# Mutating a minibinder against an ECF transporter S component

The target was the ECF transporter S component from an Acidobacteriaceae bacterium.

Target sequence: MEEKRPSFQPLAITLTVVAAVLRLIPHPPNFAPVGSVALFGGARLRGWQAFVVPVLAMLITDPILSRMAGFPAYSWTSLVIYSCFMINVALGRAFLRRSSNPGRIAAVALAGSLQFYLITNFFVWLGDASLYARTASGLIDCYIAALPFLGRTVLGDLFYSAALFGAYALLSRHAVRGNGRTAAA

Starting binder: MVDEIFNLFMAAYELSLKEQVKFMKKMVKKLKKKLKEEGDNPQVRYNIAFIEYYLKNPPKDASEQYKIFKKAKKIAKKIVEEEEKEKKQ

Predicted starting complex, target first:
Amino acid sequence: MEEKRPSFQPLAITLTVVAAVLRLIPHPPNFAPVGSVALFGGARLRGWQAFVVPVLAMLITDPILSRMAGFPAYSWTSLVIYSCFMINVALGRAFLRRSSNPGRIAAVALAGSLQFYLITNFFVWLGDASLYARTASGLIDCYIAALPFLGRTVLGDLFYSAALFGAYALLSRHAVRGNGRTAAA
Amino acid sequence: MVDEIFNLFMAAYELSLKEQVKFMKKMVKKLKKKLKEEGDNPQVRYNIAFIEYYLKNPPKDASEQYKIFKKAKKIAKKIVEEEEKEKKQ
Repeated sequence: MEEKRPSFQPLAITLTVVAAVLRLIPHPPNFAPVGSVALFGGARLRGWQAFVVPVLAMLITDPILSRMAGFPAYSWTSLVIYSCFMINVALGRAFLRRSSNPGRIAAVALAGSLQFYLITNFFVWLGDASLYARTASGLIDCYIAALPFLGRTVLGDLFYSAALFGAYALLSRHAVRGNGRTAAA
Repeated sequence: MVDEIFNLFMAAYELSLKEQVKFMKKMVKKLKKKLKEEGDNPQVRYNIAFIEYYLKNPPKDASEQYKIFKKAKKIAKKIVEEEEKEKKQ
């Protein structure tokens, strides 16, 4: 079976870019494709493109989103977000490159949601001692306060991962079937 | 500062305006309690002034959100600077 090879780079690039642009649609609450874009790009794009294409999509869409949503683009918080984003790219490359298994995709998406939650909220705790004490209990309070956001992140990551990996599987299978017909003719 | 932490949450989770208001309400209560229990802190006063302006002038949409944040920062900074000047007189 050769269906698991990343053979349709234009399709993978197109889906990655389209998903990144979807973050700009005036939103349903709290459904962002960002984590899933990173996972999918890491899993289906070849070589350097796995890192460059999702990052460029984020760099281009961030200032547009910033003007629409009312927060500054390219702040020190961007370093934290892009680091978490790159970890998700790495997770997709490490665990999903040769798999279309829905259970594995869901598990890696959950791991991505969890690392995002853990890292971002660590920097929230570190960022202002007036908000959370620089103690173990302050750190725990910070994570507890962020638990509702973790739930929505998980739902968004599962939804958009299913959409991206599912669309890739369906559309690449259709293209292979079409190419087979053309070759036979 | 609270605006920087809020920007991290906005970037990370893309919070709705309703959720942003709820977050700000919880935070201002916590900060006012901290100010009473631990004494004066200009950073805490800045954070409180920022949030109070935001809550008095809630945005209707995302484009208004950016303008209100900029105004809240400007006003909160001015209030704290004037209070510090009065303490030195």

All structures and binding outcomes described here came from computation, and none was measured.

## Binder helix 2 and target Arg152

The first variant changed binder glutamate 19 to lysine, leucine 31 to proline and glutamine 43 to arginine. In helix 2, Glu19 grazed target Arg152 and Leu31 rested on target Leu131, while Gln43 in helix 3 brushed target Asp128. The calculation disfavored the variant. It could not be placed reliably on the target, but a helix-breaking proline and a positive charge near Arg152 were plausible liabilities.

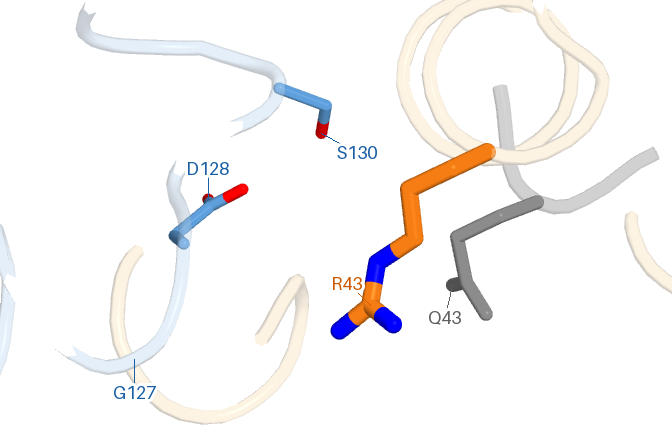
Glutamine 43 to arginine near target Gly127, Asp128 and Ser130, with the old side chain gray, the new one orange and target residues blue. Throughout, dashed lines are the polar contacts of just the one model drawn; some don't hold up in repeat predictions, and the text doesn't count them.

The starting binder, still the working design, next had alanine 12 changed to leucine, glutamate 19 to glutamine and alanine 62 to leucine. Ala12 in helix 1 touched target Phe116, and Ala62 in helix 4 touched target Met68 and Ala69. Weaker binding was predicted. The binding mode was again uncertain; either leucine may have crowded the interface, or the lost charge may have mattered.

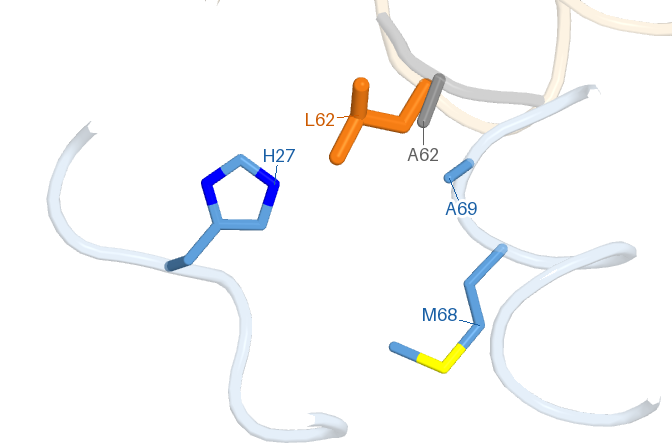
Alanine 62 to leucine, overlaid on the earlier design's pose, near target His27, Met68 and Ala69.

Glutamate 19 to alanine then altered only the binder residue grazing target Arg152. This was predicted to be harmful. No dependable pose emerged, but the single mutation suggested that Glu19 mattered despite its light contact, perhaps through charge attraction, which acts at a distance.

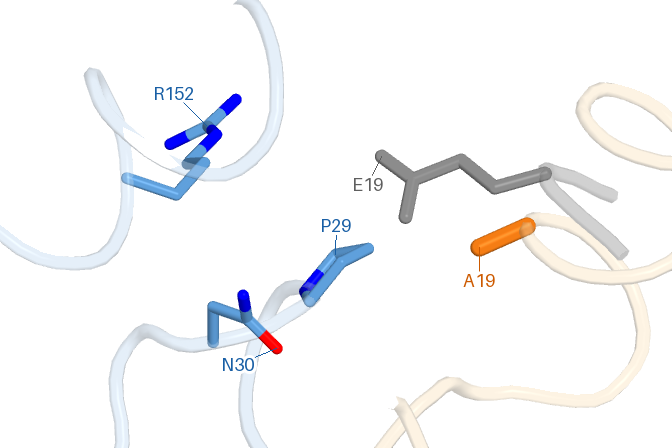
Glutamate 19 to alanine near target Pro29, Asn30 and Arg152.

## Binder helices 1 and 4

Phenylalanine 9 to tyrosine was paired with glutamine 65 to asparagine. Binder Phe9 in helix 1 lay against target Phe149, and Gln65 in helix 4 against target Gly70. The result was a large predicted gain, and this variant became the working design. Tyr9 kept Phe149, reached target Val124 and hydrogen-bonded to target Asn121, while Asn65 bonded to the Gly70 backbone. Adding hydrogen bonds while preserving packing probably helped, though neither mutation could be credited alone.

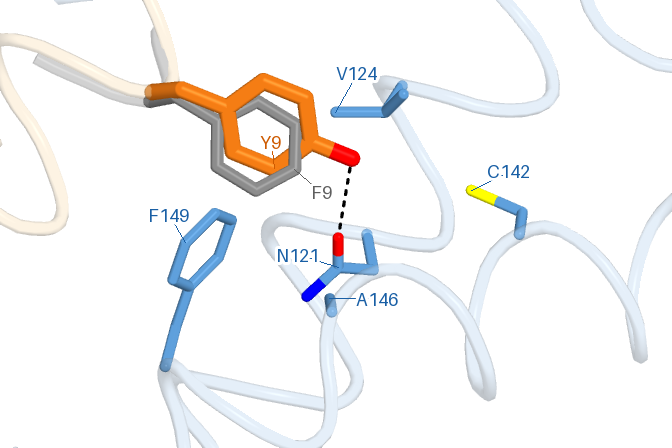
Phenylalanine 9 to tyrosine among target Asn121, Val124 and Phe149.

The next variant changed leucine 8 to methionine, glutamate 14 to glycine and tyrosine 66 to leucine. Binder Leu8 touched target Thr77, Ile81 and Val124. Glu14, in the loop after helix 1, made a salt bridge with target Arg23, bonded to His27 and touched Leu65. Tyr66 in helix 4 lay on target Gly70 and Pro72. The calculation favored this combination, so all three mutations were carried forward.

Met8 extended its contacts to target Val80 and Thr120, Leu66 added target Phe71, and Gly14 merely skimmed target Asn30. Better nonpolar packing, as flexible methionine fitted between target helices, may have outweighed the lost polar contacts.

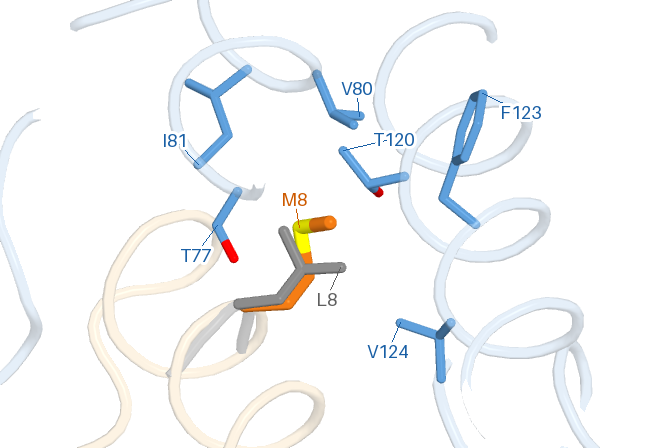
Leucine 8 to methionine among target Thr77, Val80, Ile81, Thr120 and Val124.

Valine 2 to lysine and leucine 66 to serine followed. Binder Val2, early in helix 1, touched target Leu131, and Leu66 covered target Gly70, Phe71 and Pro72. This variant was expected to be a much weaker binder. Lys2 found no lasting partner, Ser66 hardly reached Gly70, and binder Met1 lost its backbone bonds to target Gly127 and Asp128. Losing packing at two separate sites was a likely cause.

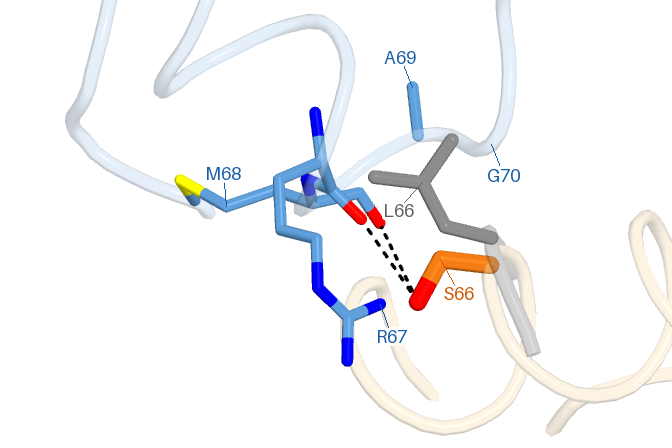
Leucine 66 to serine, with the old binder overlaid on the new pose, near target Ala69 and Gly70.

Tyrosine 9 to isoleucine came next, alone. In the working design, binder Tyr9 rested on target Val124 and Phe149, no longer bonding to Asn121. A loss was predicted. Ile9 retained Val124 but not Phe149, and the Met1 backbone bonds disappeared. An aromatic ring apparently met Phe149 better than a shorter, branched side chain did.

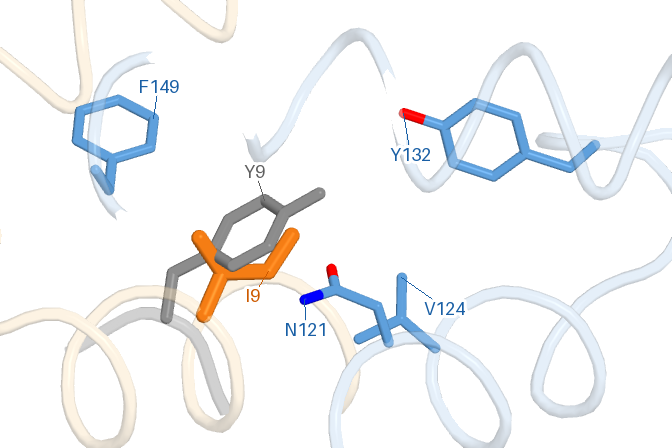
Tyrosine 9 to isoleucine near target Asn121, Val124, Tyr132 and Phe149.

Methionine 8 to lysine was combined with asparagine 47 to serine. Binder Met8 filled the largely nonpolar patch around target Ile81 and Val124, while Asn47 in helix 3 hydrogen-bonded to target Asp128 and Ser130. The calculation strongly disfavored the pair. Without a trustworthy pose the cause remained open, but burying a charge is costly, and serine may have been too short to replace the asparagine's bonds.

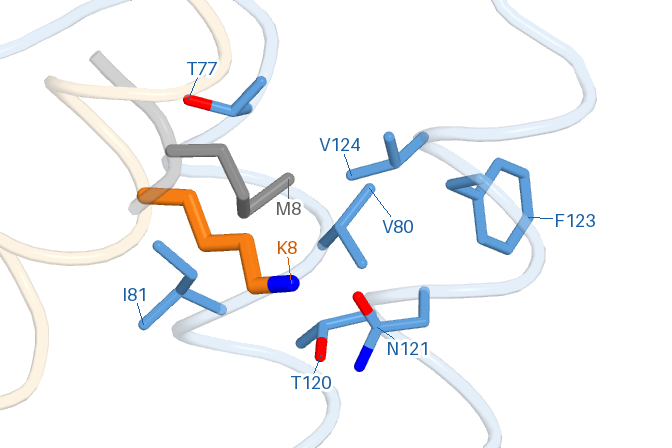
Methionine 8 to lysine among target Thr77, Val80, Ile81, Thr120 and Val124.

Another variant changed methionine 1 to histidine and methionine 10 to tyrosine. The backbone of the binder's N-terminal Met1 bonded to target Gly127 and Asp128, and Met10 in helix 1 touched target Gly70 and Phe71. It was predicted to bind more weakly. His1 kept only the Asp128 bond, and Tyr10 exchanged Gly70 for Ala69. Binder Ala11 lost target Phe71 and Tyr13 lost target Phe116, suggesting that helix 1 had settled less snugly.

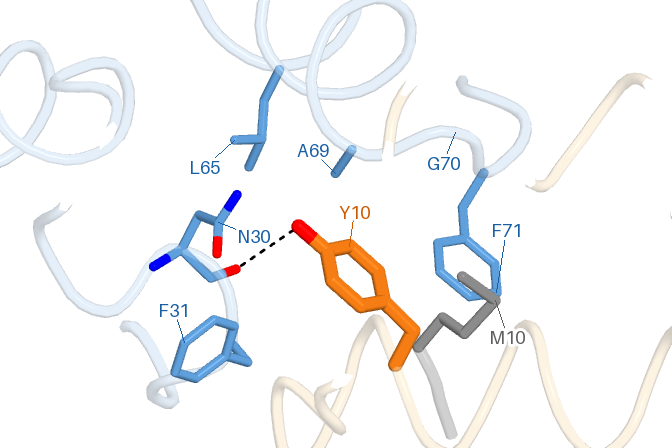
Methionine 10 to tyrosine near target Ala69, Gly70 and Phe71.

## The binder's Tyr13 loop and polar contacts

Valine 2 to tyrosine, tyrosine 13 to tryptophan and serine 63 to aspartate were made together. Binder Val2 touched target Leu131, and Ser63 in helix 4 grazed target Arg67. Tyr13 lay against target Phe116 and Phe149 and hydrogen-bonded to Thr120 and Asn121. The predicted loss was large. Tyr2 and Asp63 kept the old partners. Trp13 retained the aromatic contacts, added target Thr153 and made a backbone bond to target Asn30, but lost the bonds to Thr120 and Asn121. The missing hydroxyl was a reasonable suspect.

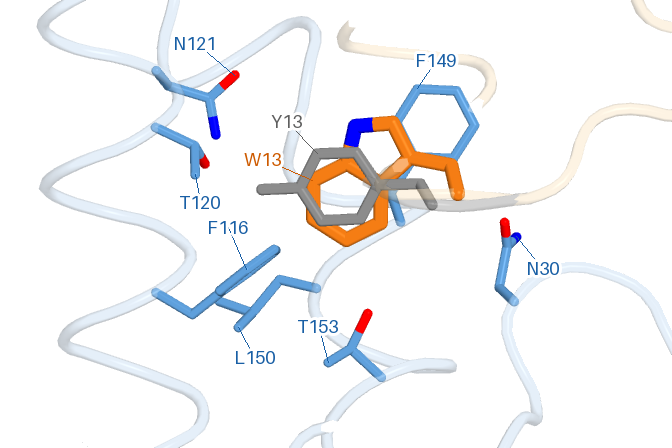
Tyrosine 13 to tryptophan among target Phe116, Thr120, Asn121 and Phe149.

The next mutations were glutamate 19 to leucine and glutamine 43 to serine. By now binder Glu19 formed a salt bridge with target Arg152 and a hydrogen bond to Asn30, while Gln43 rested on target Ser130. Much weaker binding was predicted. Both replacements made only glancing contact. Leucine could supply neither polar interaction, which fitted the earlier indication that position 19 needed its charge.

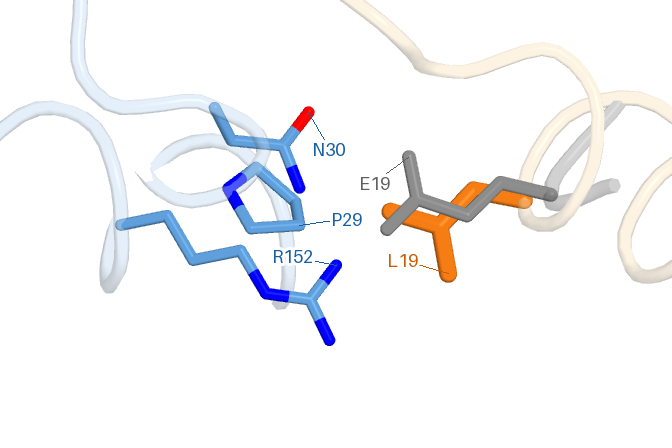
Glutamate 19 to leucine near target Pro29, Asn30 and Arg152.

Glutamine 43 to arginine was then tried alone, at the binder residue resting on target Ser130. It was predicted to be harmless but no real help, and was not kept. Arg43 retained Ser130 and formed a salt bridge with target Asp128. The cost of desolvating the charges and ordering a long side chain may have cancelled the benefit.

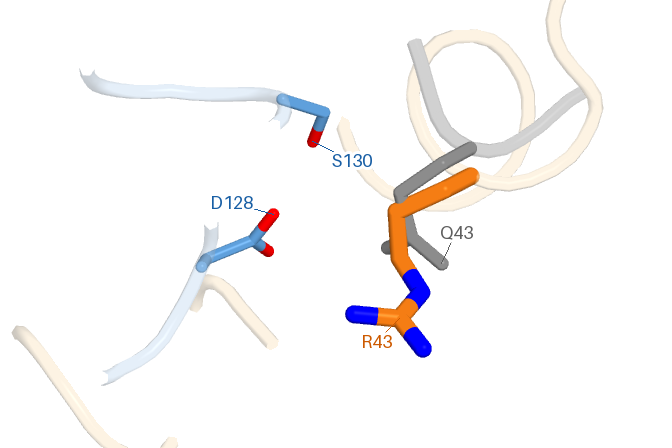
Glutamine 43 to arginine beside target Asp128 and Ser130.

A further variant changed methionine 8 to leucine, tyrosine 13 to phenylalanine and glutamine 43 to leucine. Binder Met8 and Tyr13 both reached target Thr120, Tyr13 also bonded to Asn121, and Gln43 touched target Ser130. The calculation disfavored it heavily. Leu43 kept Ser130, but Leu8 lost Thr120. Phe13 stayed on target Phe149 and gained backbone bonds to Asn30, while losing Phe116, Thr120 and Asn121. As with tryptophan, this pointed toward the tyrosine hydroxyl without isolating it.

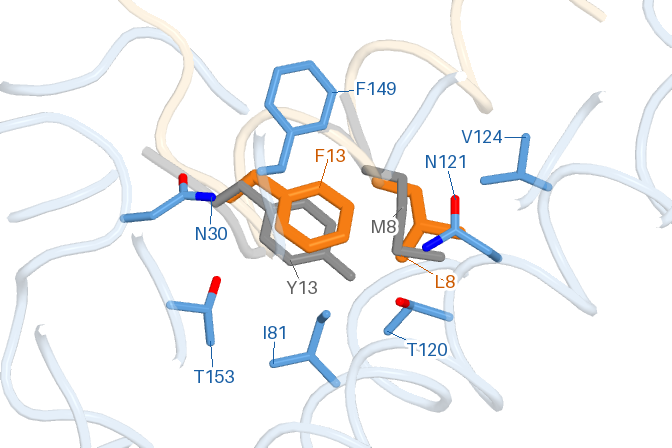
Tyrosine 13 to phenylalanine and methionine 8 to leucine near target Ile81, Thr120, Asn121 and Phe149.

## The target loops around Leu131 and Gly70

Isoleucine 5 to leucine altered a binder helix 1 residue lying against target Val124 and Leu131. The variant was expected to be a stronger binder and became the working design. Leu5 had the same partners, while binder Gln43 gained a hydrogen bond to target Asp128 and Tyr9 lost target Val124. These contacts did not clearly explain the gain; leucine's different shape or greater helix propensity may have contributed.

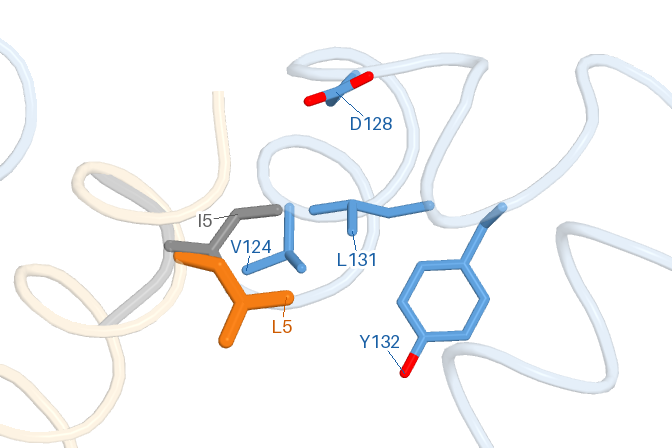
Isoleucine 5 to leucine near target Val124, Asp128, Leu131 and Tyr132.

Leucine 66 to glutamate changed the binder side chain covering target Gly70, Phe71 and Pro72. Predicted binding was essentially unchanged, and leucine stayed. Glu66 still touched Pro72, and its backbone bonded to that of Gly70, perhaps offsetting the lost packing. Unlike serine, glutamate reached Pro72, so length may have mattered more here than hydrophobicity.

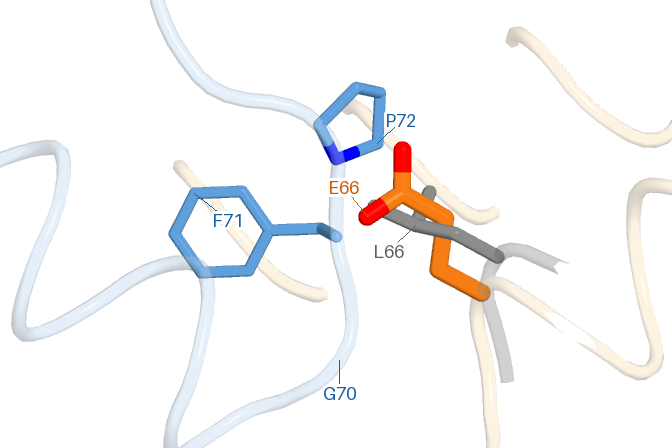
Leucine 66 to glutamate beside target Gly70, Phe71 and Pro72.

## The whole interface

The best design carried isoleucine 5 to leucine, leucine 8 to methionine, phenylalanine 9 to tyrosine, glutamate 14 to glycine, glutamine 65 to asparagine and tyrosine 66 to leucine. It was predicted to bind far more tightly than the starting binder, with a confidently modelled interface.

Final binder: MVDELFNMYMAAYGLSLKEQVKFMKKMVKKLKKKLKEEGDNPQVRYNIAFIEYYLKNPPKDASENLKIFKKAKKIAKKIVEEEEKEKKQ

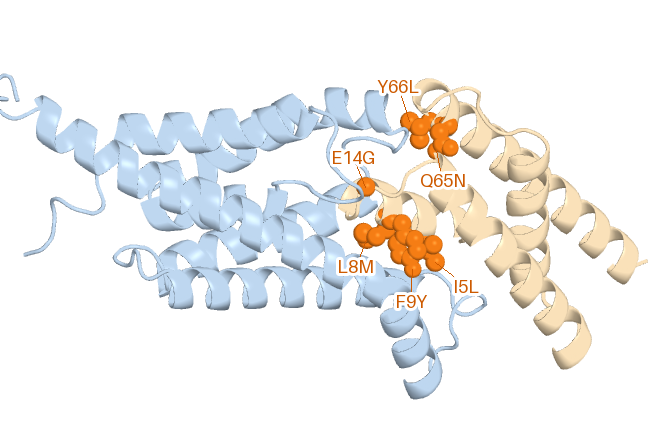
The final complex, with the target pale blue, the binder pale orange and side chains differing from the start as orange spheres.

The predictions favored a nonpolar face on binder helix 1: Leu5 against target Val124 and Leu131, Met8 between Ile81 and Val124, and an aromatic ring at position 9 against Phe149. Around it, they favored binder Tyr13 bonding to target Thr120 and Asn121, Glu19 facing Arg152, Asn47 bonding to Asp128 and Ser130, and Asn65 bonding to the Gly70 backbone. Binder positions 43 and 66 were more tolerant, accepting arginine and glutamate respectively.

The calculations argued against removing the acid at binder position 19 or the ring at 9. More tentatively, because these mutations came in combinations, they argued against losing the hydroxyl at 13, placing lysine at 2 or 8, proline at 31 or bulkier residues at 10, 12 or 62, and shortening 43, 47 or 66 to serine.